The target is a DUF5062 domain-containing protein from Pseudomonadota.

Target sequence: MSKLPNEAELFKKALQVGAVYAKKRAYGEIEETDSVKLKVEFIYKVLVEDKLIQPLAKENISDPNMRHKLALWLSRQLPEGHALLKE

Starting nanobody, numbered sequentially along the chain: EVQLVESGGGLVQAGGSLRLFCAASGFTFSDYVMAWLRQAPGKRREWVAYITSDGSTNYADSVRDRFTISRDNAKNTVSLQMNSLKPEDTAIYFCAADGFSSLIFRRFQRLIDHWGQGTQVTVSS

Here is the predicted structure of the unmutated complex.
Amino acid sequence: MSKLPNEAELFKKALQVGAVYAKKRAYGEIEETDSVKLKVEFIYKVLVEDKLIQPLAKENISDPNMRHKLALWLSRQLPEGHALLKE
Amino acid sequence: EVQLVESGGGLVQAGGSLRLFCAASGFTFSDYVMAWLRQAPGKRREWVAYITSDGSTNYADSVRDRFTISRDNAKNTVSLQMNSLKPEDTAIYFCAADGFSSLIFRRFQRLIDHWGQGTQVTVSS
Repeated sequence: MSKLPNEAELFKKALQVGAVYAKKRAYGEIEETDSVKLKVEFIYKVLVEDKLIQPLAKENISDPNMRHKLALWLSRQLPEGHALLKE
Repeated sequence: EVQLVESGGGLVQAGGSLRLFCAASGFTFSDYVMAWLRQAPGKRREWVAYITSDGSTNYADSVRDRFTISRDNAKNTVSLQMNSLKPEDTAIYFCAADGFSSLIFRRFQRLIDHWGQGTQVTVSS
């Protein structure tokens, strides 16, 4: 499996950026007190619904795989040379 | 093709009971969270009850202790037993399915995977 540099930080930022996107698109708002599991599922579904990411095959849907997808989505939005893309 | 087909709606007097059924096809039923939602005239659609794939249930406060959701994975059906019906229970009742979280039904209805077409329940005083 390809592990991203700074994947945990990329994931955390993906939730932040995704939440802003979801609110602008009127999907709803997550709250600080919501579980990380709910936040991941919500953002994942928003990005799939708007075709910003390709959905995982059903047999591969899991919390770790969804977190990885979100981190990848955020990493593709960063400029080359960004600190989060470096080891 | 995914289908959710509701039945069992009708007219009933206040204090009465009805049982709604939802027949599901076109997906692996046992993997999904199933729910009932309702929309009263002039109101937003609201969640009523959900039942997880392993059988855990949750209910909106307005129906708790009066409504019971159940599922039969062998028959691909979900049902809603509605007792002590009140005029405010009058609504179109929708069966719904989602492969992820039960909180999707409560807060993020635009993201629910599948919907039925609904069945009318009318409770007269």

Nothing here is measured in an experiment: the structures and all effects on binding are a model's predictions.

What does R110L+L111Y do in the binder's CDR3 loop? Arg110 hydrogen-bonds to the backbone of target Arg25 and Ala26 and rests on Tyr27. Binder Leu111 lies against target Tyr27, Phe42, Lys45 and Val46, and its backbone hydrogen-bonds to Lys45.

Prediction: The effect is strongly negative, and the starting design remains the running best. The variant has no reliable placement on the target, so its contacts are unknown. Leucine cannot make arginine's side-chain hydrogen bonds, and tyrosine may be too large for position 111, but either swap could be responsible.

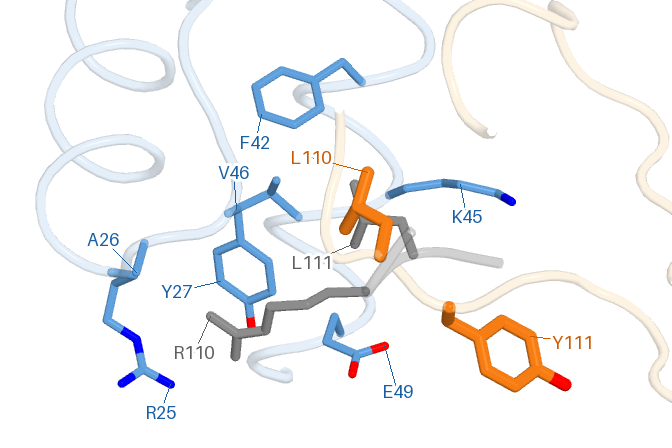
R110L+L111Y, with old side chains in gray, new ones in orange and target residues, including Arg25, Tyr27, Phe42 and Lys45, in blue. Dashes in these pictures mark polar contacts in a single prediction; the text counts only contacts that most of the models share.

How does L103E+F108Y, also in CDR3, compare with the start? Leu103 touches Leu38 on a target helix, while binder Phe108 lies against target Gly28, Glu29 and Phe42.

Prediction: This pair has a positive predicted effect and becomes the running best. Both new residues keep the old contacts, and Tyr108 adds a hydrogen bond to the backbone of target Glu29. That bond might help, or glutamate might suit a partly exposed position better than leucine. This variant cannot separate the two.

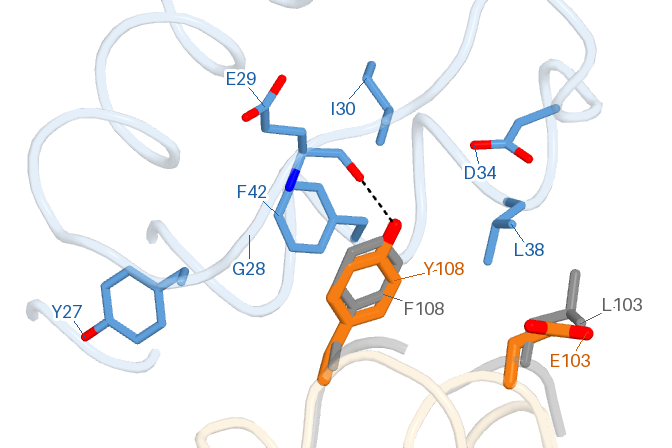
L103E+F108Y beside target residues including Gly28, Glu29, Leu38 and Phe42.

What follows from D98W+L111H? Asp98, in CDR3, forms a salt bridge with Lys45 on a target helix. Binder Leu111 touches the same lysine, along with Tyr27, Phe42, Val46 and now Glu49.

Prediction: A large negative effect is predicted, and neither swap is kept. The model cannot settle on a bound arrangement. Tryptophan removes a charge partner of Lys45 and histidine brings a polar ring to a largely hydrophobic patch, so both are plausible causes.

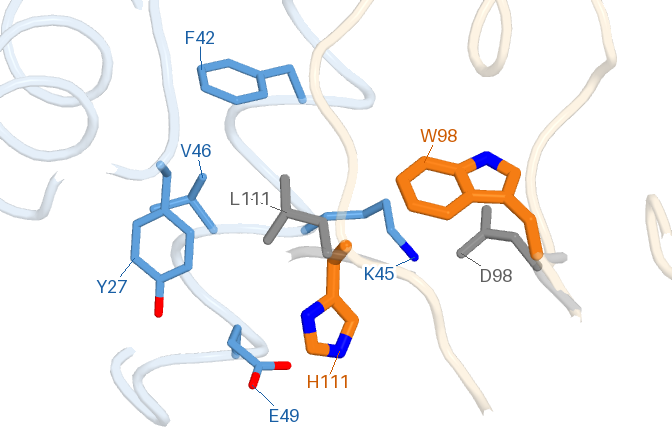
D98W+L111H laid onto the earlier design's pose, with target Tyr27, Phe42, Lys45, Val46 and Glu49.

What happens with R110L+D113Y? Binder Arg110 bonds to the target backbone at Arg25 and Ala26, and Asp113, near the end of CDR3, forms its own salt bridge with target Lys45.

Prediction: The effect is negative by a wide margin, so the running best stands. No dependable complex emerges. Each swap replaces a charged side chain that had a polar partner, and either loss could account for the result.

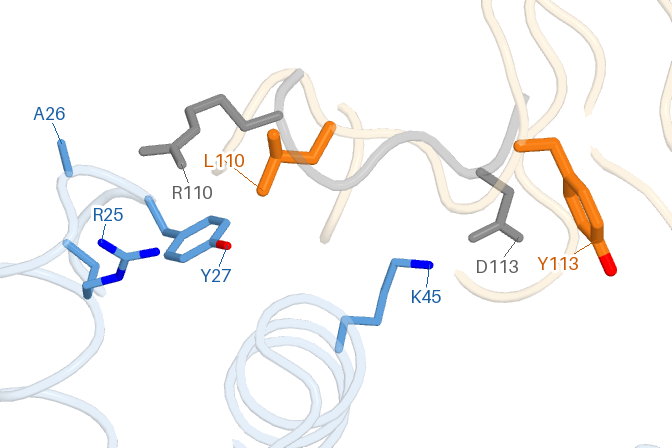
R110L+D113Y laid onto the earlier design's pose, with target Arg25, Ala26, Tyr27 and Lys45.

What does D98T do alone? It puts a small, neutral side chain in place of the binder aspartate that pairs with target Lys45.

Prediction: The swap is dropped, as its predicted effect is strongly negative. Thr98 makes no lasting contact with the target. Elsewhere, binder Arg107 gains a salt bridge with target Glu31, and binder Tyr108 loses contact with Gly28. Threonine is close to aspartate in size, which suggests that the negative charge is what matters here.

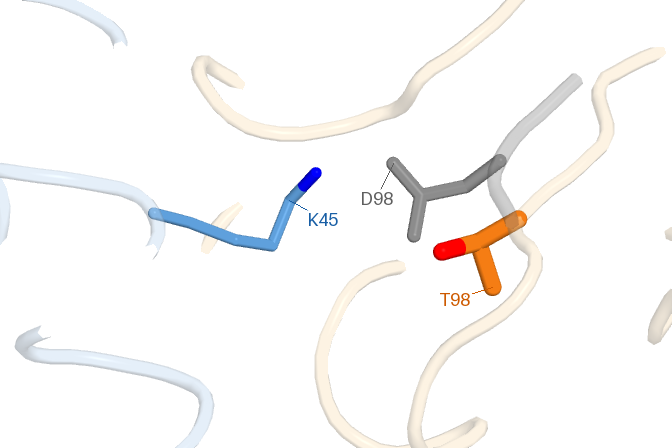
D98T with target Lys45.

How does the design respond to I104W? Ile104, in the middle of CDR3, rests against target Lys45.

Prediction: The effect is negative, and isoleucine stays. Trp104 reaches target Leu38, Glu41 and Phe42 as well as Lys45, so the contacts alone do not explain the decline. The large ring may crowd the helix or strain the binder's loop. Touching more of the target need not mean fitting it better.

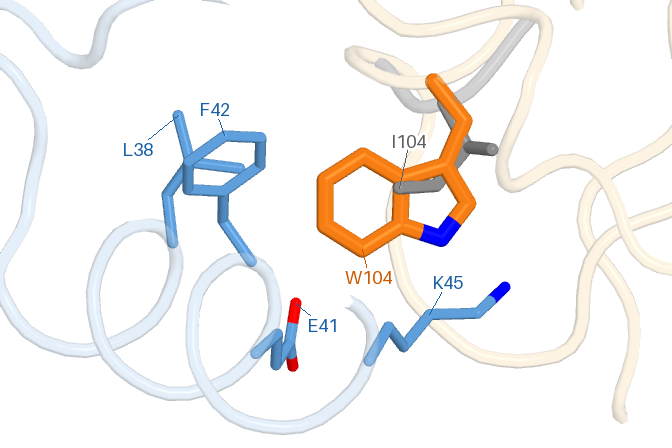
I104W with target Leu38, Glu41, Phe42 and Lys45.

What about I104Q, which puts a polar amide where the same isoleucine meets target Lys45?

Prediction: Here the effect is strongly negative, and the running best is unchanged. Gln104 only grazes Lys45, and binder Arg107 loses its hydrogen bond to the backbone of target Glu29. Lysine has a hydrocarbon stem beneath its charged tip, and a compact hydrophobic neighbour probably suits that stem better than either an amide or a bulky ring.

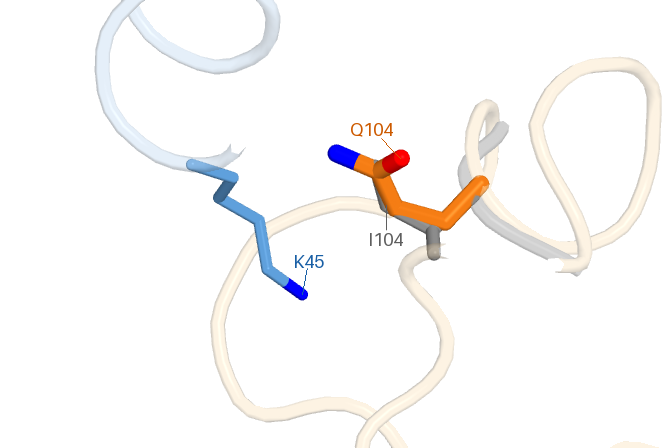
I104Q with target Lys45.

What comes of S102P? Ser102 lies within the binder's CDR3 and has no persistent contact with the target.

Prediction: A positive effect is predicted, and Pro102 joins the running best. Proline makes no steady contact either, so any explanation is indirect. Its ring restricts the backbone and may hold the loop near its bound shape.

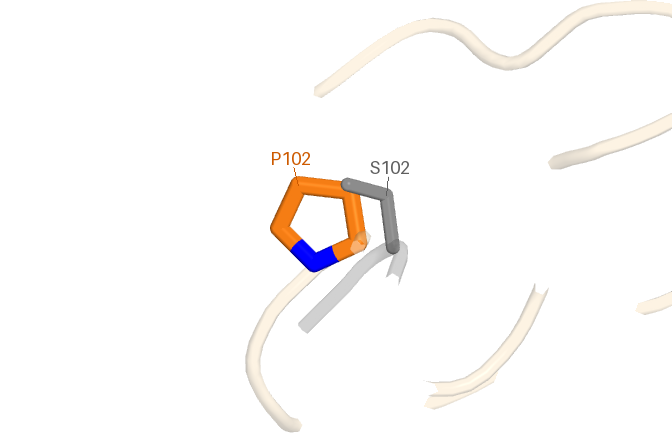
S102P, with no target residue close enough to be drawn.

How does V33T+R106I fare? Binder Val33 is in CDR1 and Arg106 is in CDR3, and neither consistently touches the target.

Prediction: Both swaps are carried forward, because together their predicted effect is positive. Thr33 and Ile106 also stay out of steady contact, leaving the gain unexplained by the interface. A change in how the loops are supported is possible, but neither swap can be credited alone.

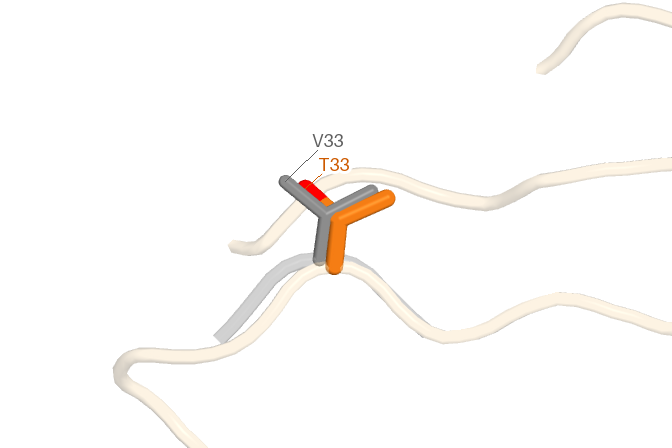
V33T, with no target residue near enough to appear.

What is the effect of F100N+I104Q? Phe100, in CDR3, nestles among target Glu41, Tyr44, Lys45, Ile61 and Met66, and binder Ile104 leans on Lys45.

Prediction: It is strongly negative, and the pair is discarded. The model finds no convincing way to seat this variant. I104Q was already costly alone, so the share due to F100N is unclear, although a small amide seems a poor substitute for a ring in this largely hydrophobic pocket.

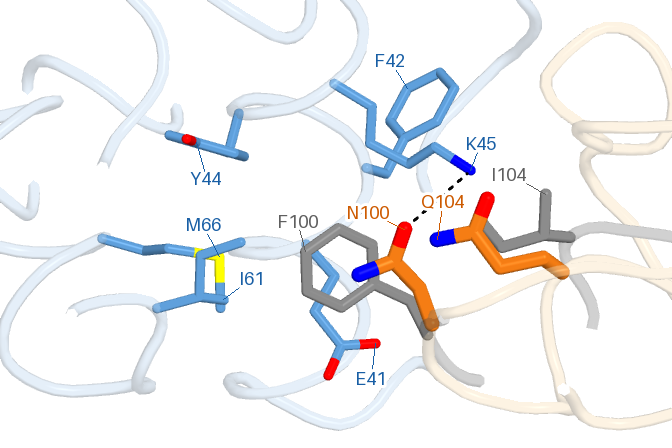
F100N+I104Q among target residues including Glu41, Tyr44, Lys45, Ile61 and Met66.

What does T28S+I104A change? Thr28, in CDR1, just brushes target Lys58, while binder Ile104 sits against Lys45. Both swaps shorten the side chain.

Prediction: The running best holds, as the effect is large and negative. Neither new residue keeps a stable contact. Binder Arg107 now lies against target Glu31 and forms a salt bridge with it, while binder Tyr108 stops packing against Glu29. Given the other swaps at 104, losing isoleucine is the likelier cause, though it is not isolated here.

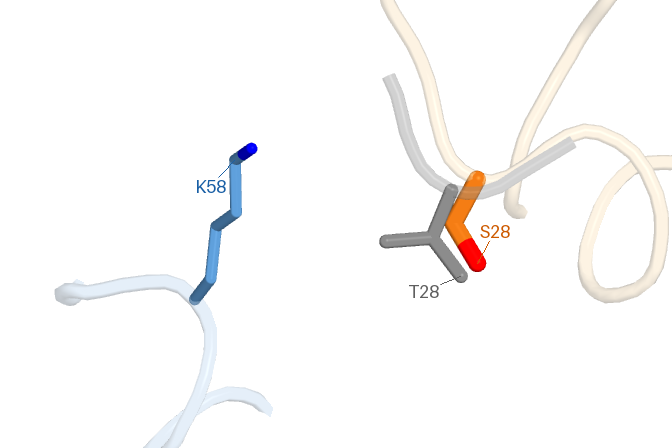
T28S with target Lys58.

How does F100H compare with the running best? It exchanges one aromatic ring for another where the binder meets target Glu41, Tyr44, Lys45, Ile61 and Met66.

Prediction: Histidine has a strongly negative predicted effect and is not kept. His100 still touches Glu41, Lys45 and Met66 but loses Tyr44 and Ile61. The pocket appears to need the size and hydrophobicity of phenylalanine, which a smaller, more polar ring cannot supply.

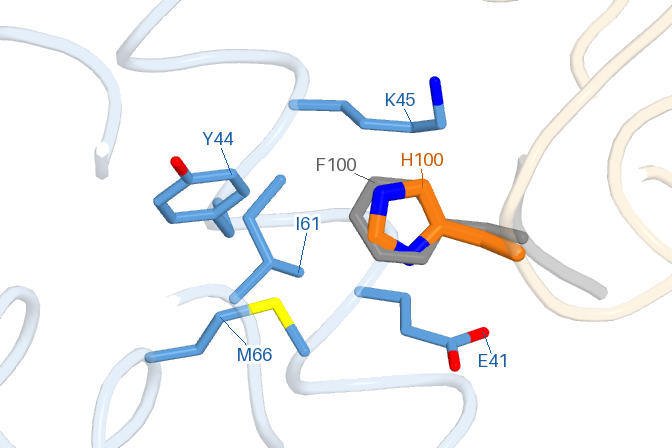
F100H with target Glu41, Tyr44, Lys45, Ile61 and Met66.

What results from Y108R+D113E? Binder Tyr108 contacts target Gly28, Glu29 and Phe42 and bonds to the Glu29 backbone. Binder Asp113 pairs with target Lys45.

Prediction: The effect is heavily negative, and both swaps are left behind. Arg108 keeps the backbone bond and the Phe42 contact and adds a salt bridge with target Asp34, but no longer packs against Gly28 or Glu29. Glu113 pairs with both Lys45 and Lys58. Binder Tyr32 gains a hydrogen bond to Lys58, while binder Arg107 loses its bond to Glu29. The new polar contacts may be too exposed to water to repay the lost ring packing, or the longer glutamate may shift the loop.

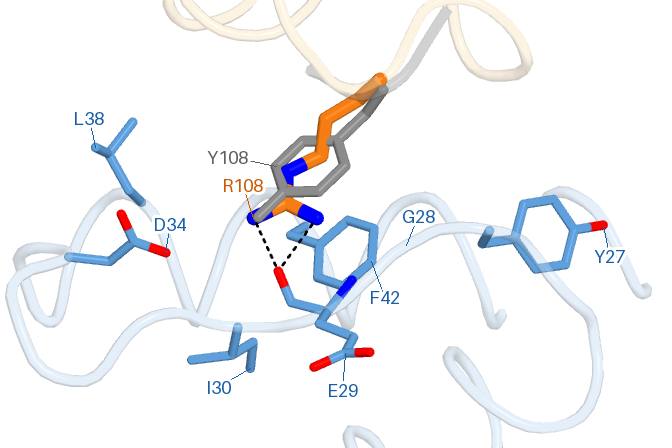
Y108R beside target residues including Gly28, Glu29, Asp34 and Phe42.

What does F100M+L111Y do? Binder Phe100 occupies the pocket by target Tyr44, Ile61 and Met66, and binder Leu111 covers the patch around Tyr27, Phe42 and Val46.

Prediction: A strongly negative effect leaves the running best in place. The variant's position on the target is too uncertain to assign contacts. Flexible methionine may fill the pocket less well than a flat ring, and tyrosine may overfill the leucine site, but their contributions cannot be separated.

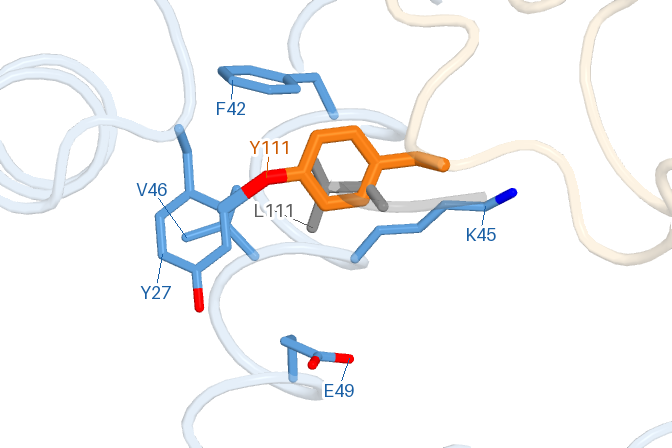
L111Y with target Tyr27, Phe42, Lys45, Val46 and Glu49.

How does S53D+Y108F turn out? Ser53, in CDR2, has no regular target contact. Binder Tyr108 rests on target Gly28, Glu29 and Phe42 and hydrogen-bonds to the Glu29 backbone.

Prediction: The effect is roughly neutral, so the running best is retained. Asp53 finds no steady partner. Phe108 loses the hydrogen bond, keeps the ring contacts and also touches target Leu38. This suggests that the ring matters more than the hydroxyl, unless the two swaps offset each other.

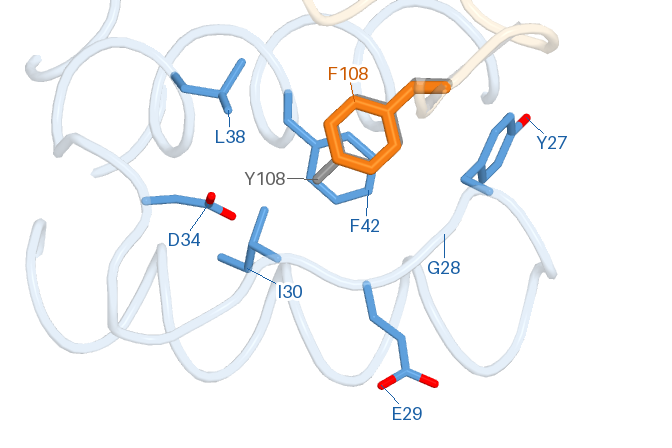
Y108F beside target residues including Gly28, Glu29, Leu38 and Phe42.

What happens under D98R? The binder aspartate that forms a salt bridge with target Lys45 becomes a longer, basic residue.

Prediction: Asp98 stays, since the predicted effect is sharply negative. No trustworthy bound structure results. Arginine removes the charge pairing and probably repels Lys45, which agrees with the evidence from D98T that this position favors an acid.

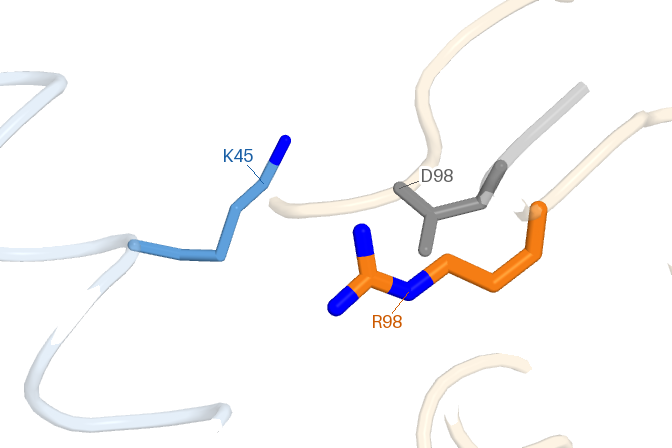
D98R with target Lys45.

What does F100R bring? Binder Phe100 touches the target's acidic Glu41, together with Tyr44, Lys45, Ile61 and Met66.

Prediction: The effect is negative and large, and phenylalanine is kept. The model gives no reliable arrangement for the complex. Although arginine could in principle pair with Glu41, it would likely bury a charge among hydrophobic residues and close to the like-charged Lys45.

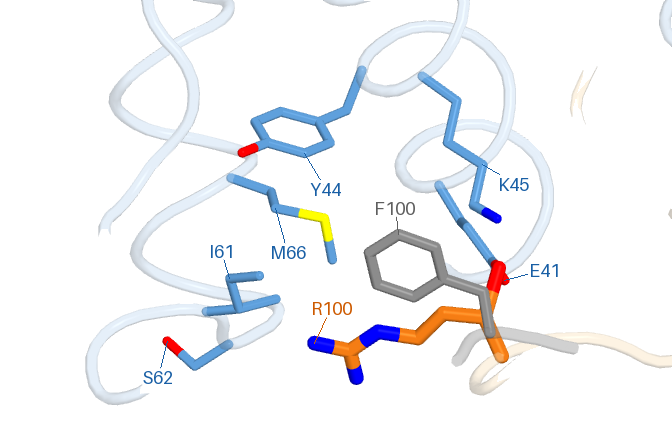
F100R among target residues including Glu41, Tyr44, Lys45, Ile61 and Met66.

What does Y108F do by itself? It removes the hydroxyl from the binder tyrosine that bonds to the target's Glu29 backbone and lies against Gly28, Glu29 and Phe42.

Prediction: The swap is essentially neutral, and Tyr108 remains. Phe108 keeps the same packing without the hydrogen bond, so that bond seems to add little. This hints that L103E supplied the earlier gain from L103E+F108Y, although L103E is never tested alone and the design has since changed elsewhere.

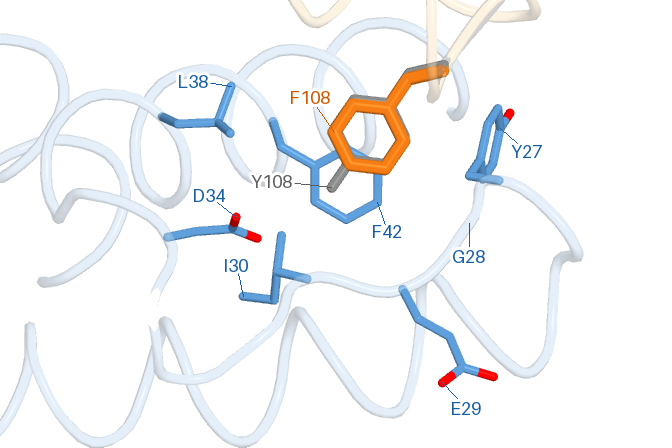
Y108F with target residues including Gly28, Glu29 and Phe42.

The overall best design carries V33T+S102P+L103E+R106I+F108Y. Relative to the start, the predicted effect is strongly positive, and the interface is modelled with confidence.

Final sequence: EVQLVESGGGLVQAGGSLRLFCAASGFTFSDYTMAWLRQAPGKRREWVAYITSDGSTNYADSVRDRFTISRDNAKNTVSLQMNSLKPEDTAIYFCAADGFSPEIFIRYQRLIDHWGQGTQVTVSS

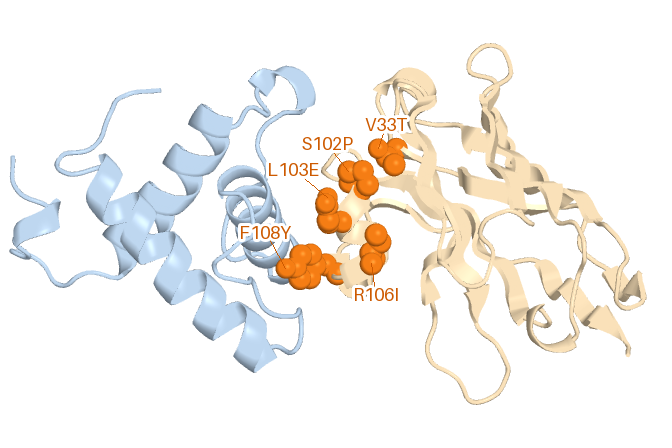
The whole final complex, with the target in pale blue, the binder in pale orange and the side chains that differ from the start as orange spheres.

The predictions favor a binder whose CDR3 surrounds target Lys45. Binder Asp98 and Asp113 pair with its charge, while Phe100, Ile104 and Leu111 pack against it. Single swaps give the clearest preferences: an acid at 98, a hydrophobic phenyl ring at 100 that reaches target Tyr44, Ile61 and Met66, and a medium-sized hydrophobic side chain at 104. At 108, either tyrosine or phenylalanine serves against target Gly28, Glu29 and Phe42.

The predictions also favor keeping binder Arg110, Leu111 and Asp113, though that evidence comes only from paired swaps. In the final model, binder Arg107 and Arg110 hydrogen-bond to the target backbone between Arg25 and Glu29, and Arg107 also pairs with Asp34. Binder Ser101 hydrogen-bonds to target Glu41, and binder Glu103 rests on Leu38.

The changes to avoid, on these predictions, are removing or reversing the charge at 98, putting polar or charged residues at 100, and making 104 bulky or polar. Extra contacts alone do not ensure better predicted binding. The favored designs preserve the residues around Lys45 and vary those at or beyond the edge of the interface, as with proline at 102.